The target is the pyrimidine 5'-nucleotidase YjjG from Actinomycetes.

Target sequence: MPIDAVLFDLDDTLLDHGGAAAAAITGAFPGGPAWLAARWTELVDESVDRYLSGELTWPDQRRYRITRLARELGLGEWDAARADAWFAAEYVPRYEAAWRAFPDVEPALAALAGRRLGVITNGYEPQQRGKLRRLGLAGALPYLLASSTAGAAKPAPEIFRTACAELGLPPERVAYVGDRLATDAVGATEAGLYGVWLDRPGSGGAADVPRITSLAELPDLLG

Starting binder sequence: VDISNARLVLRLKAGDYVVKVYENDDGDGAVALYDDDGNLPDVSDFVSSPDDLVDALKSILSNSDLSDDERDKAVDRMYAMLYGNI

All structures and outcomes described here are computed predictions rather than experimental measurements.

The first mutant, L8I/A80R, is predicted to bind about as well as the starting design, which remains our template. Binder position 8, on the first strand, only grazes the target's T149 as either leucine or isoleucine. On the second helix, R80 lies against the target's Y51 and W58 just as alanine does, so this site apparently has room for a long side chain. A few packing contacts with the target's W58 and Y95 drop out elsewhere, at no evident net cost.

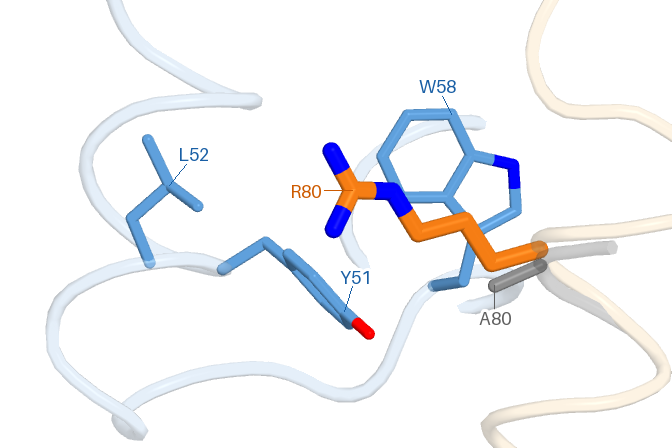
A80R beside the target's Y51, L52 and W58, with the old side chain in gray, the new one in orange and target residues in blue. Here and below, any dashes link polar atoms that lie close in one sampled model; only those that persist from model to model count as bonds in the text.

As far as predicted binding goes, R7E/L8K/D76I/Y79P is highly detrimental. The mutant cannot be placed reliably on the target, so we can only reason from the template. There, the binder's R7 forms a salt bridge with the target's E125, which a glutamate would be expected to repel. On the second helix, D76 hydrogen-bonds to the backbone of the target's W58, while Y79 rests on W58 and P59. Isoleucine cannot make that side-chain bond, and proline may disrupt the helix.

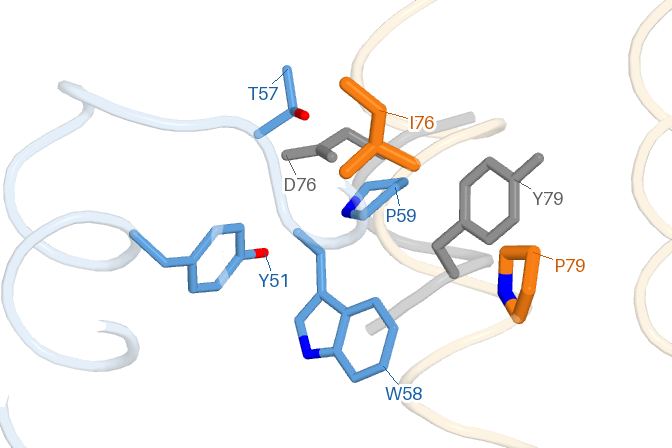
D76I/Y79P laid onto the template's pose, near the target's Y51, T57, W58 and P59.

Mutant E23D/D76G/Y79F/I86G shows a large loss in computed affinity, and its position on the target is also uncertain. In the template, the binder's terminal I86 nestles among the target's Y91, V92, Y95 and Q127. Glycine gives up that largely hydrophobic packing, and the other glycine removes the side chain of D76. These seem likelier causes than shortening E23, which touches the target's P126, or taking the hydroxyl off Y79.

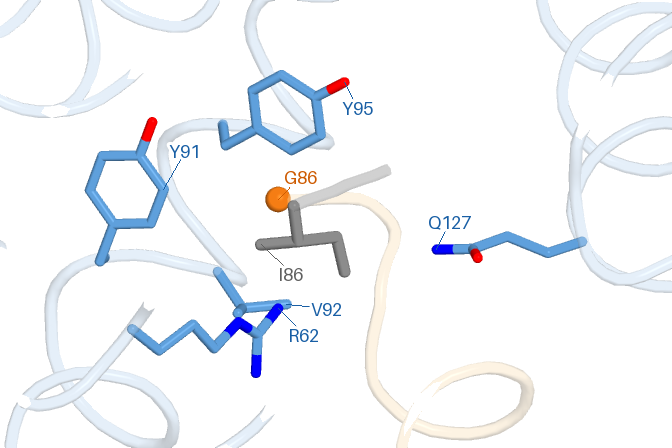
I86G with the target's R62, Y91, V92, Y95 and Q127.

In the modelled complex, L10M/P41A binds more favorably than the template and takes its place. On the first strand, M10 meets the same target residues as leucine, Y124 and S148, while position 41 stays off the interface. A flexible methionine might fit the tyrosine ring better, or alanine might suit the binder's fourth strand better than proline. The contacts themselves do not explain the gain, and some are even lost elsewhere.

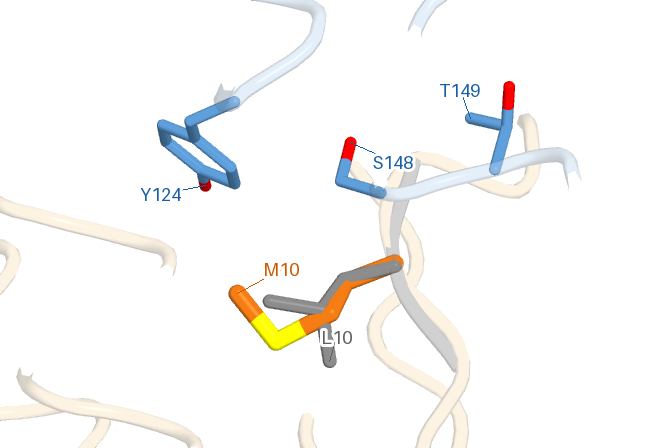
L10M beside the target's Y124, S148 and T149.

Incorporating R11N/D76W/Y79I/M81T is predicted to reduce affinity sharply. The binder's N11 keeps the backbone-to-backbone hydrogen bond with the target's S148, but loses the arginine's bond to the T149 backbone and its contact with A150. W76 reaches the target's P59 yet gives up the bond to the W58 backbone. I79 keeps the tyrosine's neighbours, and T81 adds contact with the target's Y124. The added packing may be poor compensation for the missing hydrogen bonds.

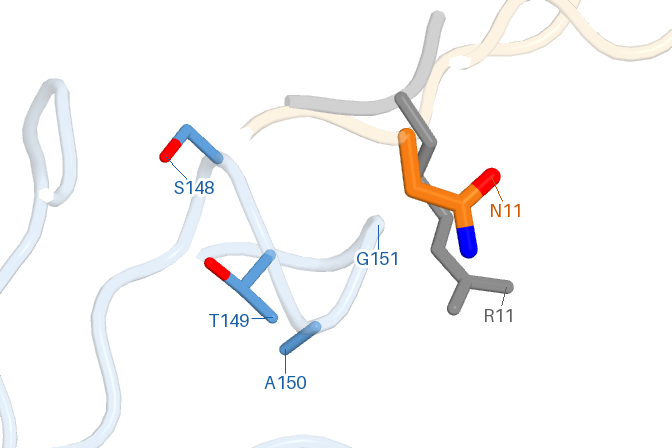
R11N along the target's S148, T149, A150 and G151.

R11M/E23K/D76P/Y83K likely makes a far looser binder than the template, with no dependable placement on the target. Methionine lacks the polar tip of the binder's R11, and proline at 76 both removes the carboxylate and risks distorting the helix. The lysines replace E23, beside the target's P126, and Y83, which brushes its W58 and positively charged R62. Any of these could contribute.

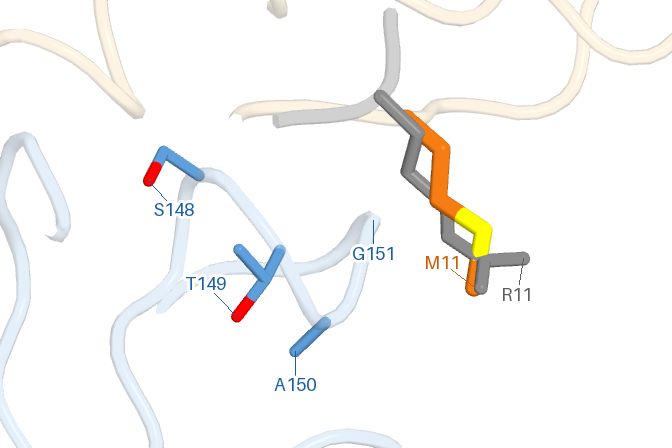
R11M near the target's S148, T149, A150 and G151.

Set against the template, L82F/I86V is predicted to bind more weakly. On the second helix, F82 still leans on the target's Y124 and adds a backbone hydrogen bond to Q127. At the binder's terminus, the smaller V86 keeps its backbone bond to the target's R65 and its contact with Y91, but trades V92 and Q127 for Y95. Valine may be too short for this patch, though the phenylalanine could also be responsible.

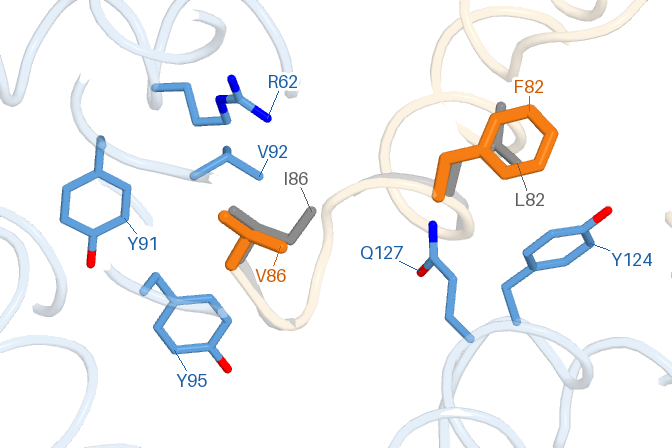
L82F/I86V with the target's Y91, V92, Y95, Y124 and Q127.

For modelled binding, S62A/A80M/G84M/I86L is beneficial, and it becomes the template. The clearest change is at the end of the second helix, where glycine hardly reaches the target's W58 and M84 now spans W58, N122 and G123. The binder's L86 exchanges the target's Y91 for Y95, retains V92 and Q127, and adds a backbone hydrogen bond to R62. M80 keeps the alanine's partners, and the binder's A62 lies away from the target. Filling the space at 84 is an attractive explanation, although this mutant does not isolate it.

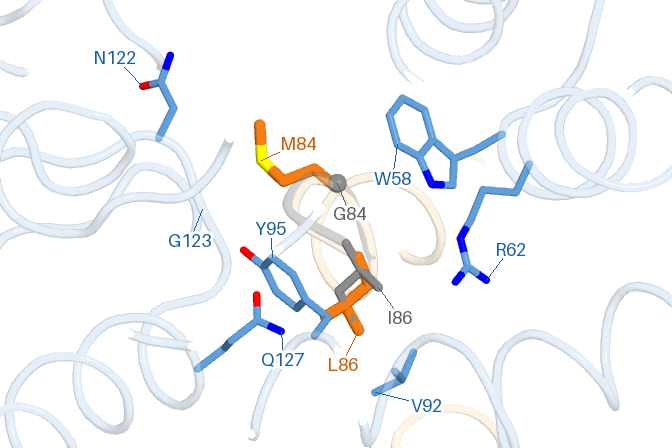
G84M/I86L among the target's W58, R62, V92, Y95, N122, G123 and Q127.

Mutant P50Y/M81I brings a gain in predicted affinity and is carried forward as the template. Proline 50, on the binder's first helix, makes no lasting contact, whereas tyrosine lies against the target's Y124 and hydrogen-bonds to Q127. Position 81, only loosely engaged as methionine in the preceding template, now settles onto the target's Y124 and S148. The binder's L82 also gains a backbone bond to Q127. Both replacements plausibly help by enclosing the Y124 ring in nonpolar surface.

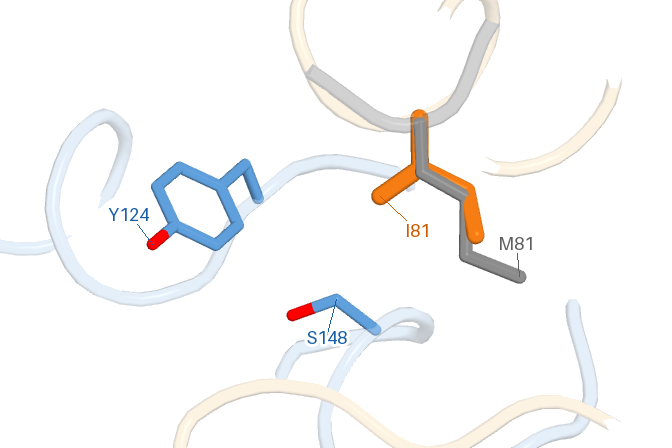
M81I against the target's Y124 and S148.

In the computed complex, L8H/M80Y binds about as favorably as the template, which we keep. The binder's H8 makes firmer contact with the target's T149, but nearby R11 loses its bond to that residue's backbone and its packing with A150 and G151. Y80 covers the target's Y51 and W58 much as methionine does. Gains and losses may cancel, and position 80 again seems tolerant of a large side chain.

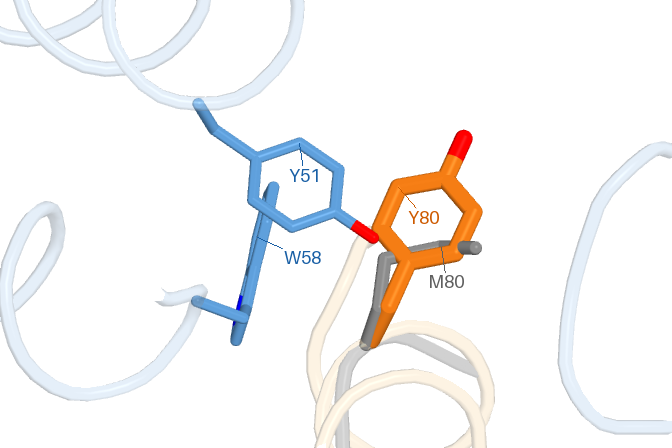
M80Y beside the target's Y51 and W58.

Introducing M80W/N85I is expected to reduce affinity. In the binder's tail, N85 hydrogen-bonds through its backbone to the target's Y95 and also bonds to the backbone of N122. Isoleucine loses both interactions and instead sits against the target's Y95 and D11, an acidic neighbour ill suited to a hydrocarbon. W80 retains the target's Y51 and W58, but the binder's M84 comes away from W58. Either lost polar contacts or crowding by the tryptophan could account for the result.

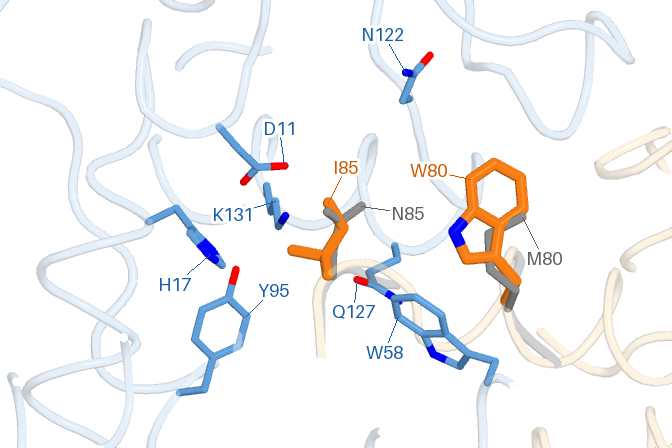
M80W/N85I with the target's D11, W58, Y95 and N122.

I81S/Y83I likely loosens binding greatly relative to the template. The small, polar S81 scarcely reaches the target's Y124 and S148, where isoleucine fits closely. I83 keeps contact with the target's R62 and adds W58. Hydrogen bonds also disappear from the binder's Y50 and L82 to the target's Q127, and from L86 to R62. This suggests that bulk at 81 helps seat the surrounding interface, though the replacement at 83 may share the blame.

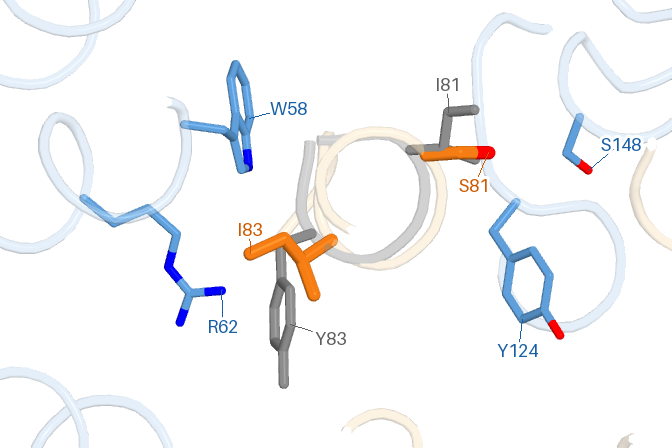
I81S/Y83I near the target's W58, R62, Y124 and S148.

Compared with the template, R7Y/V9L/M10F/L53M is predicted to bind far more weakly, and no trustworthy complex emerges. Tyrosine at 7 cannot form the salt bridge to the target's E125. In the template, V9 and M10 both lie on the target's Y124, and the V9 backbone bonds to S148 and T149, so bulkier side chains might push this strand out of position. The binder's L53, on the first helix, is only marginally in contact with Y124.

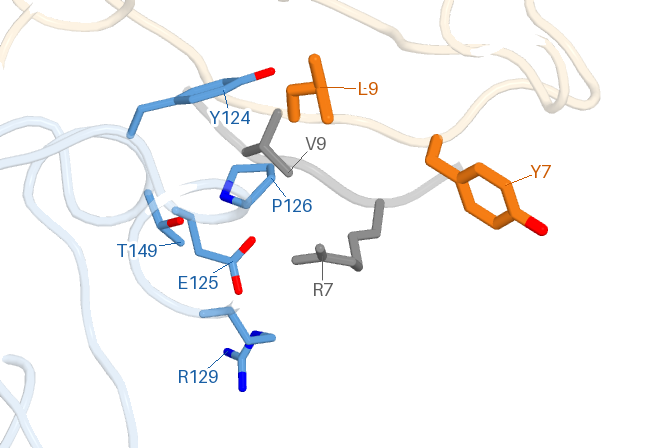
R7Y/V9L near the target's Y124, E125, P126, R129 and T149.

In terms of predicted binding, M80F/I81E is detrimental. F80 keeps the contacts with the target's Y51 and W58. E81 gains hydrogen bonds to the target's S147 and, backbone to backbone, to Y124, but it no longer packs against Y124. Since the similar tyrosine is tolerated at 80, the glutamate is the likelier cause: its new bonds may not repay the cost of putting a charge in a nonpolar site.

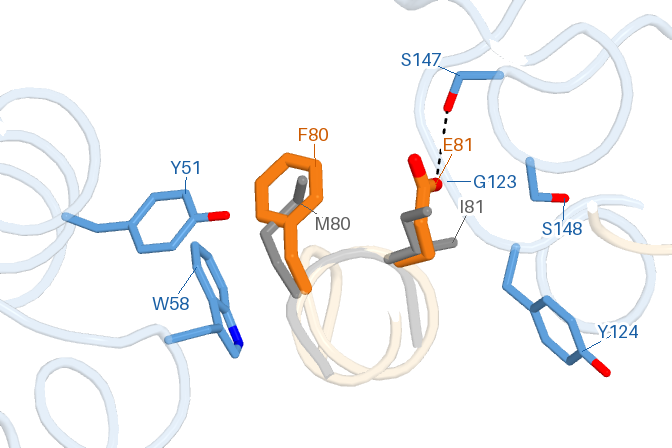
M80F/I81E with the target's Y51, W58, Y124, S147 and S148.

Mutant L53Y/L82Q shows a loss in modelled affinity. The binder's Y53 remains as peripheral to the target's Y124 as leucine is. Q82 largely lets go of that ring and loses the backbone bond to the target's Q127. Other contacts shift too, with the binder's E23 bonding to Y124 while V9 loses its bond to T149. Glutamine is probably a poorer partner than leucine for an aromatic surface.

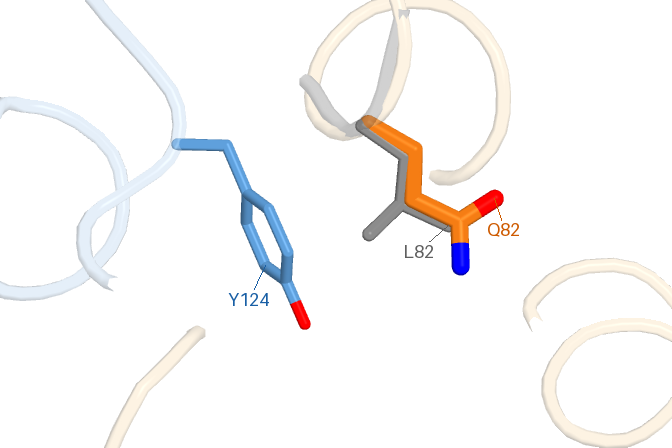
L82Q beside the target's Y124.

In the predicted complex, V9R/D76H/M80I/L86V binds far less favorably than the template. The binder's R9 forms a salt bridge with the target's E125, but R7 loses its own, so the bridge merely changes hands, and the backbone bond from position 9 to T149 is lost. H76 leaves the target's T57 and W58 to bond with Y51, both I80 and M84 lose W58, and V86 nearly disengages. The loss is probably spread across these sites.

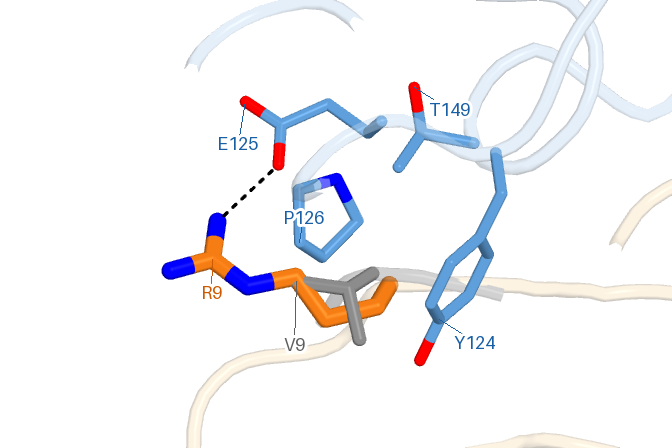
V9R near the target's Y124, E125, P126 and T149.

The best design overall is therefore the template carrying L10M/P41A/P50Y/S62A/A80M/M81I/G84M/I86L. It is predicted to bind far better than the starting design, with a confidently modelled interface.

Final binder sequence: VDISNARLVMRLKAGDYVVKVYENDDGDGAVALYDDDGNLADVSDFVSSYDDLVDALKSILANSDLSDDERDKAVDRMYMILYMNL

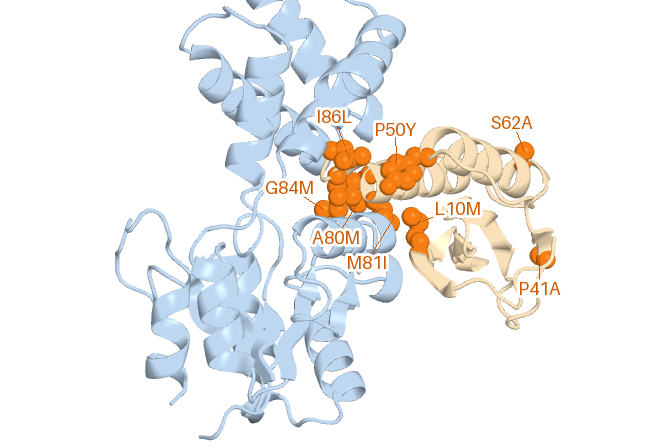
The whole final complex, with the target in pale blue, the binder in pale orange and the side chains that differ from the start as orange spheres.

The predictions favor a binder that surrounds the target's Y124 with nonpolar side chains, here V9, M10, I81 and L82, together with a Y50 that also hydrogen-bonds to the target's Q127. The first strand should keep its backbone bonds to the target's S148 and T149, with R7 facing E125 and R11 bonding to the T149 backbone. Around the target's W58, the favored arrangement has D76 bonding to the backbone, Y79 on the adjacent P59, and methionines at 80 and 84, although 80 also accepts tyrosine. The tail does best with a polar N85 and a leucine at 86 reaching the target's V92 and Y95.

The predictions argue against small or polar side chains at binder positions 81 and 82, a shorter one at 86, a hydrophobic one at 85, proline in the second helix, and giving up R7, R11 or D76. Because every mutant combines several replacements, these preferences for individual positions remain inferences.